# A nanobody against an archaeal AsnC/Lrp protein

The starting design is a 122-residue nanobody that sits, mainly through CDR2 and CDR3, against helices and adjoining loops of its target, a transcription regulator AsnC/Lrp ligand binding domain-containing protein from unclassified Theionarchaea. All structures and binding effects described here are computed predictions rather than measurements.

Target sequence: MIKVFVILRTDCPDIYECADKATHVPGVIRSVPLYGEGDIMIEMLVKDLRQLKVRNRLLRVNPLVKNTQTFICMDEVKE

Starting nanobody: QVQLQESGGGLVQPGGSLRLSCSASGSSINNYLMGWYRQALGKQRELVANIYNSGYTNYIDSVKGRFTISRDNAKNMVYLQMNSLKPEDTAVYFCNAQDTSDDATDDDARYWGQGTQVTVSS

Modelled complex:
Amino acid sequence: MIKVFVILRTDCPDIYECADKATHVPGVIRSVPLYGEGDIMIEMLVKDLRQLKVRNRLLRVNPLVKNTQTFICMDEVKE
Amino acid sequence: QVQLQESGGGLVQPGGSLRLSCSASGSSINNYLMGWYRQALGKQRELVANIYNSGYTNYIDSVKGRFTISRDNAKNMVYLQMNSLKPEDTAVYFCNAQDTSDDATDDDARYWGQGTQVTVSS
Repeated sequence: MIKVFVILRTDCPDIYECADKATHVPGVIRSVPLYGEGDIMIEMLVKDLRQLKVRNRLLRVNPLVKNTQTFICMDEVKE
Repeated sequence: QVQLQESGGGLVQPGGSLRLSCSASGSSINNYLMGWYRQALGKQRELVANIYNSGYTNYIDSVKGRFTISRDNAKNMVYLQMNSLKPEDTAVYFCNAQDTSDDATDDDARYWGQGTQVTVSS
């Protein structure tokens, strides 16, 4: 599984409602509203980049989501 | 594979109502995000409304309060109730299904109906 963070830029009047809607996309672990101008951080797991493409499209089905920026995680720092 | 067939389009006067239906076959819509899109002459196809398999909905601003999307998974049907119709709502309306399963691919994940014409004119 590949861990991914996606920043959603939104015009949501109720950002908590929009963050909750995003959890209905399969693979979303966490949907976190951020301080600022309507941003939401999505943490999700995908099995490959093709699945990531599908999941990103599903995040954008809410028309109040205006932009997405995707970060594919490297290996975590260990101790 | 899902096949989609729209019905319920027609000619109505401004202020009138129509109910569009989308009948799905070949697969259950249980794991699909369902939607209605429209395309006016000379314009790009645009989202009107969609409904998650969970029942949550999204609408574009120009139709909020006038249109209602719903789904009946047991009957494999999706509906768009269109009230207070305006000439600007004139378009071909398309039913859309997007597979949300883990096996979905971009090419196999999106299905479209043939469209039904809605014309709002006095």

Numbering is sequential along each chain, without an antibody scheme. CDR2 covers the target's Asp20, Lys21 and His24 and reaches Val61 through Pro63. The acidic CDR3 meets the target's nonpolar Pro26 and Leu58 and its basic Lys47, Lys53, Arg55 and Arg57. Each design is made from, and compared with, the best so far, called the parent.

## The target's His24 and the CDR3 surface

What follows from isoleucine in place of the binder's Ser54, with glutamate in place of Gln98? Ser54 rests on the target's His24 and hydrogen-bonds to it, while Gln98 hydrogen-bonds to the target's Arg57.

Predicted binding is improved, and both replacements carry forward. Ile54 touches His24 without the hydrogen bond, Glu98 forms a salt bridge with Arg57, and binder Tyr52 gains contact with target Lys21. The charge pair is a plausible cause, though either replacement could contribute.

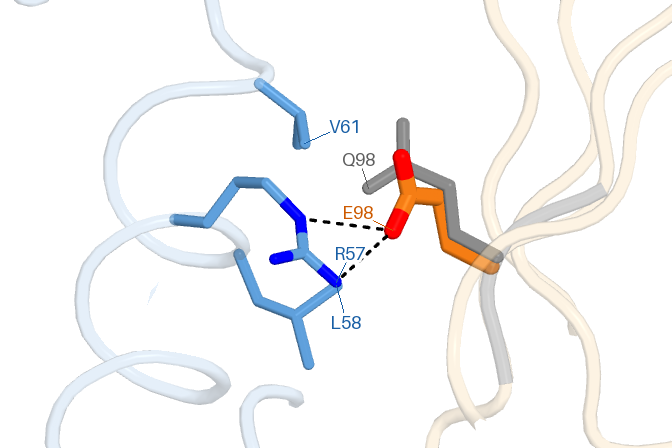
Glutamate (orange) in place of Gln98 (gray), with the target's Arg57, Leu58 and Val61 in blue. The close-ups each come from a single predicted structure, whose polar contacts are dashed; the discussion ignores those that don't recur across predictions.

How does tyrosine in place of Ile54 fare alongside glycine in place of Ala109? Ile54 lies against the target's His24, and Ala109 against its Val54.

The pair reduces predicted binding, so the parent stays. Tyr54 still meets His24, but Gly109 has no stable contact. The cost could come from the bulkier ring or the missing methyl group.

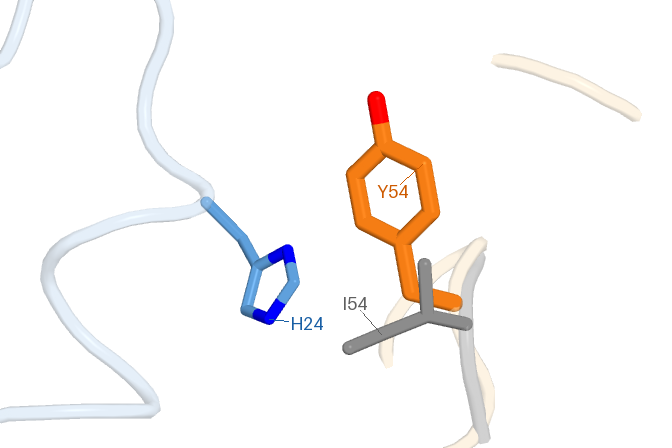
Tyrosine in place of Ile54, with the target's His24.

What about proline in place of Thr57 and leucine in place of Ala104? The backbone of Thr57 hydrogen-bonds to the target's Lys21, while Ala104 only grazes the target's Gln51 and Val54.

Predicted binding is greatly reduced. Pro57 keeps the backbone bond and Leu104 brushes target Arg50, but the nanobody shifts. Binder Tyr52 trades the target's Lys21 and Val61 for Leu58, and Ile54 leaves target His24. Proline's restricted backbone may distort CDR2, although the leucine could also be responsible.

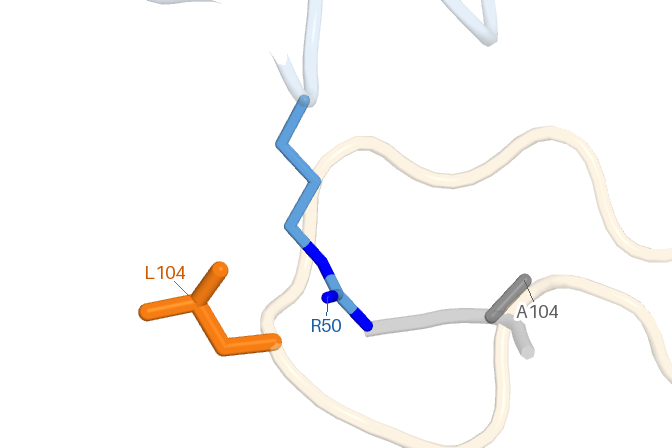
Leucine in place of Ala104 near the target's Arg50, with the parent laid onto the new pose.

## Around the target's Arg57 and Val61

What does isoleucine in place of Asp106 do? The aspartate lies against the target's Lys53 and forms salt bridges with both Lys53 and Arg57.

This design has reduced predicted binding. Ile106 finds no lasting contact, probably because a hydrocarbon side chain offers nothing to the positive charges that held the aspartate.

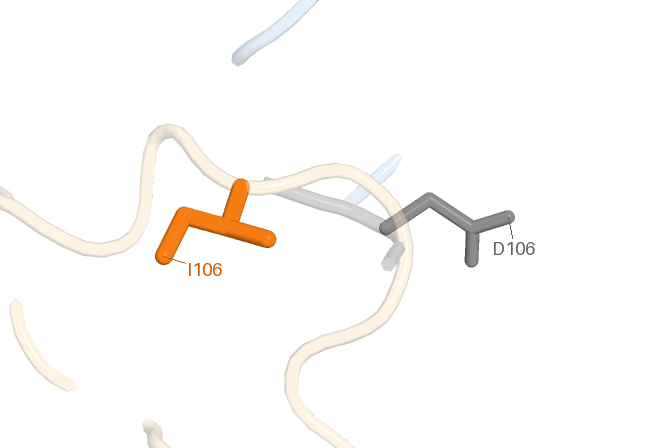
Isoleucine in place of Asp106, with the parent laid onto the new pose.

How does the interface respond to lysine in place of Arg110? The binder's arginine rests against the target's Arg57 despite their shared charge.

Predicted binding is sharply reduced. Lys110 remains near Arg57 but no longer packs against it, and binder Tyr52 loses target Lys21. The flat guanidinium groups of arginines can stack, so lysine may keep the repulsion while giving up the contact that offsets it.

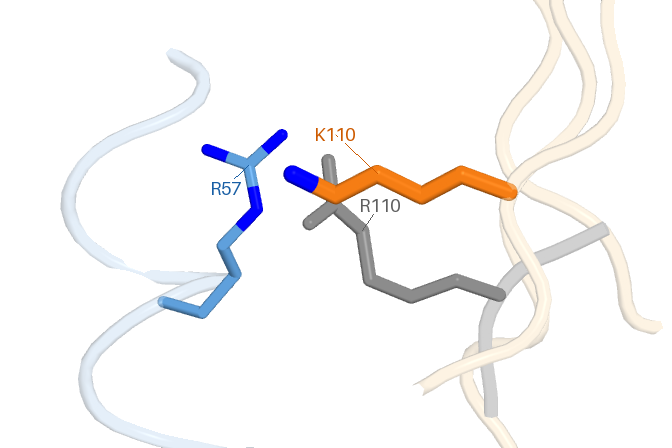
Lysine in place of Arg110, with the target's Arg57.

What happens with leucine in place of Tyr52 and glutamate in place of Arg110? In the parent, Tyr52 spans the target's Lys21 and Val61, and Arg110 leans on its Arg57.

Together they greatly reduce predicted binding. Leu52 keeps only Val61, and Glu110 has no steady partner. The pose moves, and binder Tyr56 loses its hydrogen bond to target Asp20 and its contact with Lys21. This design alone cannot separate the two replacements.

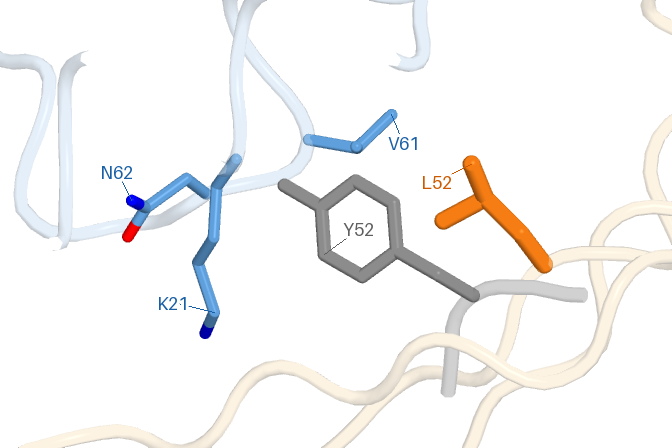
Leucine in place of Tyr52, with the target's Lys21, Val61 and Asn62.

What is the effect of valine in place of Glu98, which forms a salt bridge with the target's Arg57?

Predicted binding is greatly reduced, and the nanobody cannot be placed reliably, so there are no new contacts to interpret. A short, nonpolar valine presumably cannot supply the polar link to Arg57 that glutamine and glutamate both make.

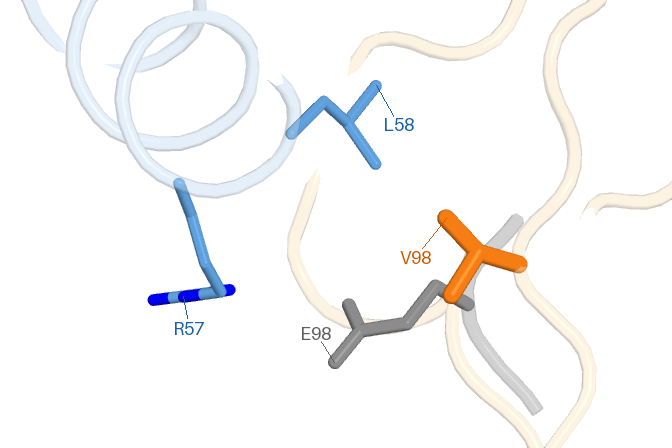
Valine in place of Glu98, with the target's Arg57 and Leu58.

What does glutamate in place of Arg110 do alone? This reverses the charge of a side chain lying against the target's Arg57.

Predicted binding is reduced. No salt bridge appears, and Glu110 makes no stable target contact. Lysine and glutamate both lose the packing, which suggests that arginine's shape matters here. The loss is smaller than when Leu52 is also present, implying that removing Tyr52 has its own cost.

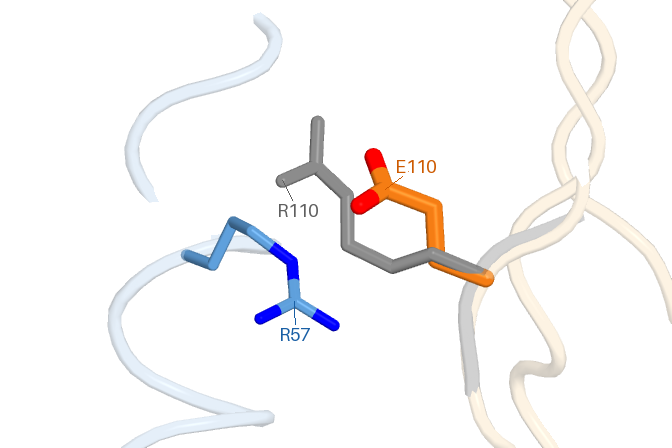
Glutamate in place of Arg110, with the target's Arg57.

## The CDR2 tyrosines

How does a design fare with asparagine in place of Tyr56? The tyrosine lies across the target's Asp20, Lys21 and His24 and hydrogen-bonds to Asp20.

Its predicted binding is reduced. Asn56 touches only His24, to which it hydrogen-bonds. A small amide apparently cannot make up for a ring that covers successive turns of the helix.

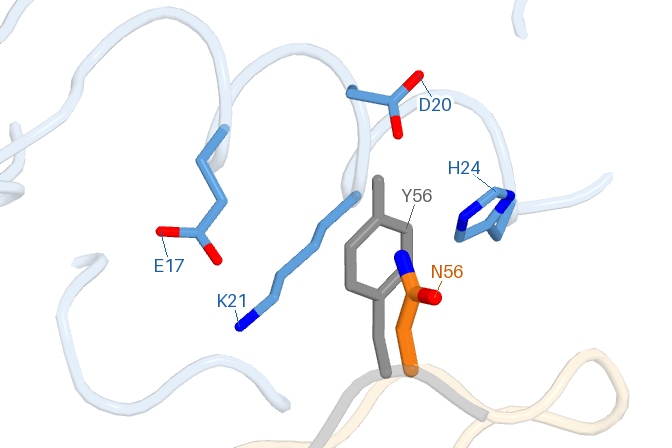
Asparagine in place of Tyr56, with the target's Glu17, Asp20, Lys21 and His24.

What comes of glycine in place of Tyr52 with asparagine in place of Asp99? Tyr52 contacts the target's Lys21 and Val61, whereas Asp99 only skims its Leu58.

Predicted binding is strongly reduced, and no dependable pose emerges. Removing the whole tyrosine side chain seems the likelier cause, but the lost charge at position 99 is not tested separately.

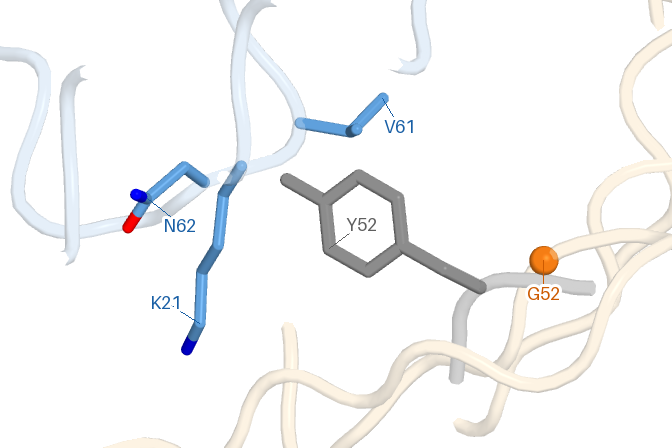
Glycine in place of Tyr52, with the target's Lys21, Val61 and Asn62.

What if two side chains swap, giving isoleucine in place of Tyr52 and tyrosine in place of Ile54? Tyr52 touches the target's Lys21 and Val61, and Ile54 its His24.

The swap greatly reduces predicted binding. In a shifted pose, Ile52 reaches only Val61, Tyr54 has no settled contact, and binder Tyr56 loses its hydrogen bond to target Asp20. A ring at position 54 seems unable to stand in for one at 52.

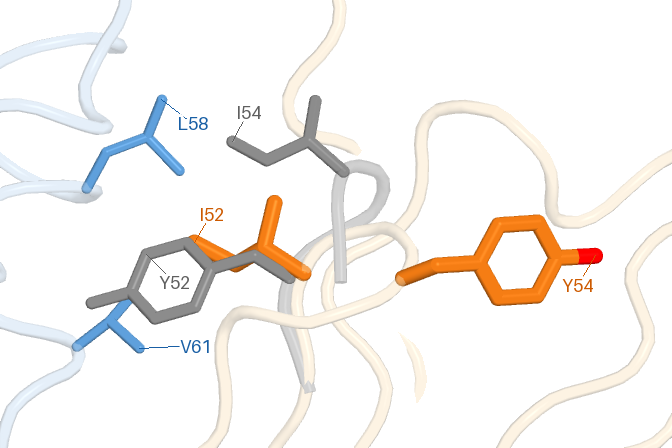
Isoleucine in place of Tyr52 and tyrosine in place of Ile54, with the target's Leu58 and Val61 and the parent laid onto the new pose.

## From the target's Asp20 to Pro26

How do glutamate in place of Tyr56 and valine in place of Thr100 perform? Tyr56 covers the target's Asp20, Lys21 and His24, and Thr100 sits against its Pro26 and Leu58.

Predicted binding is greatly reduced. Glu56 hydrogen-bonds to His24 but brings a negative charge close to Asp20, while Val100 keeps Leu58 and loses Pro26. Repulsion and thinner packing may both contribute.

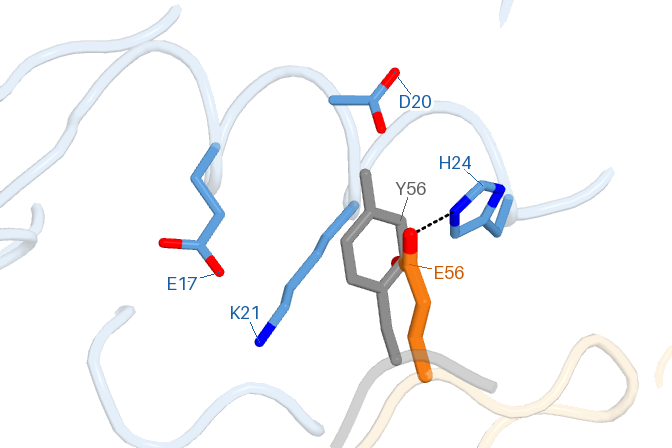
Glutamate in place of Tyr56, with the target's Glu17, Asp20, Lys21 and His24.

What results from phenylalanine in place of Thr100 and proline in place of Ala104? Thr100 meets the target's Pro26 and Leu58, while Ala104 hardly reaches its Gln51 and Val54.

Predicted binding is improved, and this design becomes the parent. Phe100 keeps the threonine's partners and adds the target's His24 and Val25, whereas Pro104 merely brushes target Arg55. The ring's wider coverage of a largely nonpolar patch is a likely reason, though proline may also help by stiffening CDR3.

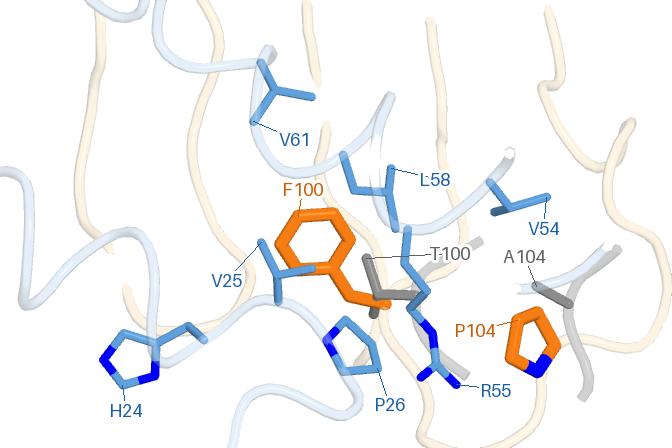
Phenylalanine in place of Thr100 and proline in place of Ala104, with target residues including His24, Val25, Pro26, Arg55 and Leu58.

## The target's Val61, Pro63 and His24

What happens with asparagine in place of Leu33 and leucine in place of Ile54? Leu33, in CDR1, rests on the target's Val61, and Ile54 on its His24.

Predicted binding is severely reduced, with no trustworthy placement of the nanobody. A polar amide against Val61 looks more disruptive than exchanging isoleucine for its isomer, but neither replacement is tested alone.

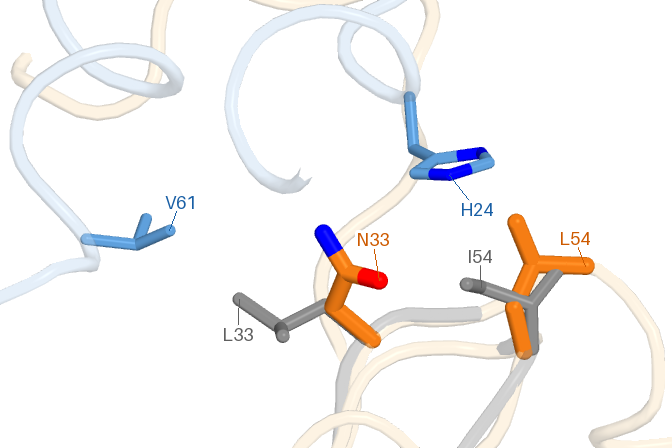
Leucine in place of Ile54 and asparagine in place of Leu33, laid onto the parent's pose, with the target's His24 and Val61.

How does serine in place of Ile54 combine with histidine in place of Asn58? Ile54 contacts the target's His24, while Asn58 hydrogen-bonds to its Lys21 and lies against its Asn62 and Pro63.

The combination greatly reduces predicted binding. Ser54 scarcely reaches His24, and His58 holds Lys21 but leaves Asn62 and Pro63. The pose shifts, breaking the hydrogen bonds from binder Asn50 to the target's Val61 backbone and from binder Thr57 to Lys21. Since serine sits well against His24 in the starting design, the larger histidine is the likelier source of the shift.

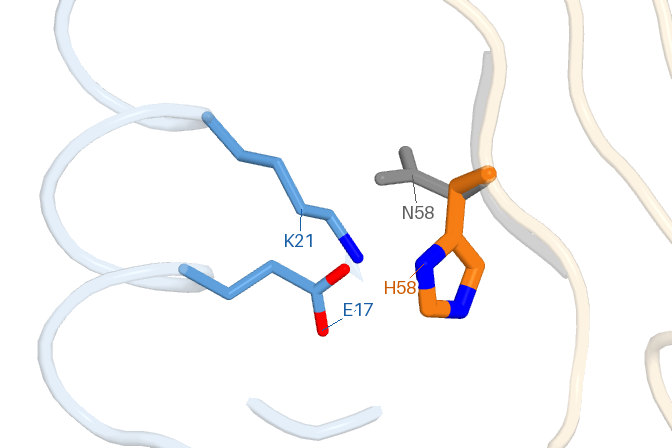
Histidine in place of Asn58, with the target's Glu17 and Lys21 and the parent laid onto the new pose.

## The base of CDR3

What does glycine in place of Ala109 do by itself? In the present parent, the alanine has no consistent target contact.

Predicted binding is improved, and the replacement is kept. Gly109 only grazes the target's Arg57, but neighbouring Asp108 gains a backbone hydrogen bond to that arginine, perhaps because glycine lets the loop adjust. This casts suspicion on Tyr54 in the earlier pairing with Gly109, although that parent differs: there, Ala109 touches target Val54.

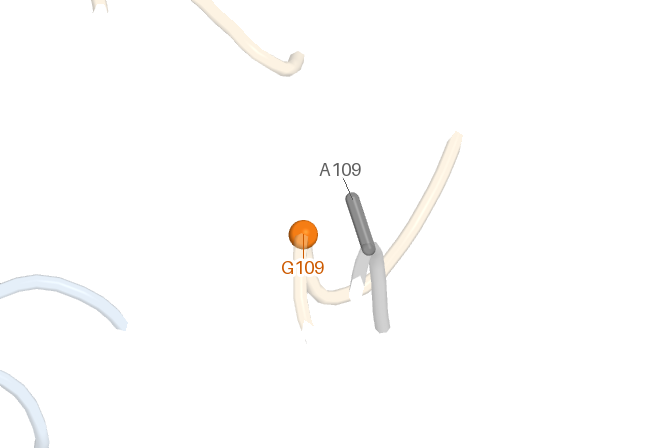
Glycine in place of Ala109.

## What this target wants from a binder

The best design carries Ile54, Glu98, Phe100, Pro104 and Gly109. Its predicted binding is greatly improved over the start, and its interface is modelled with confidence.

Final nanobody: QVQLQESGGGLVQPGGSLRLSCSASGSSINNYLMGWYRQALGKQRELVANIYNIGYTNYIDSVKGRFTISRDNAKNMVYLQMNSLKPEDTAVYFCNAEDFSDDPTDDDGRYWGQGTQVTVSS

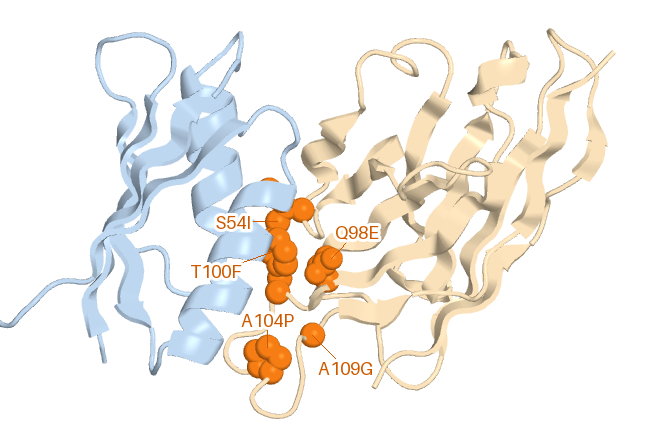
The whole final complex, with the target pale blue, the binder pale orange and the side chains that differ from the start as orange spheres.

Along the target's Asp20 to His24, the predictions favor tyrosines at binder positions 52 and 56, with isoleucine at 54. They favor nonpolar cover nearby, from Phe100 over the target's Val25, Pro26 and Leu58 and from Leu33 on its Val61. The binder's compact Asn50 and Asn58 supply hydrogen bonds.

Around the target's Arg57, the predictions favor an acid at binder position 98, a flexible glycine at 109 and an arginine at 110 that can pack against it. Aspartate is preferred to isoleucine at 106, although in the final model it is Asp108 that joins Glu98 in pairing with Arg57.

The predictions argue against shrinking either tyrosine, putting an acid beside the target's Asp20, making salt-bridging acids nonpolar, or choosing position 110 by charge alone. Asparagine at 33, tyrosine at 54, proline at 57 and histidine at 58 also deserve caution, though each appears only alongside another replacement.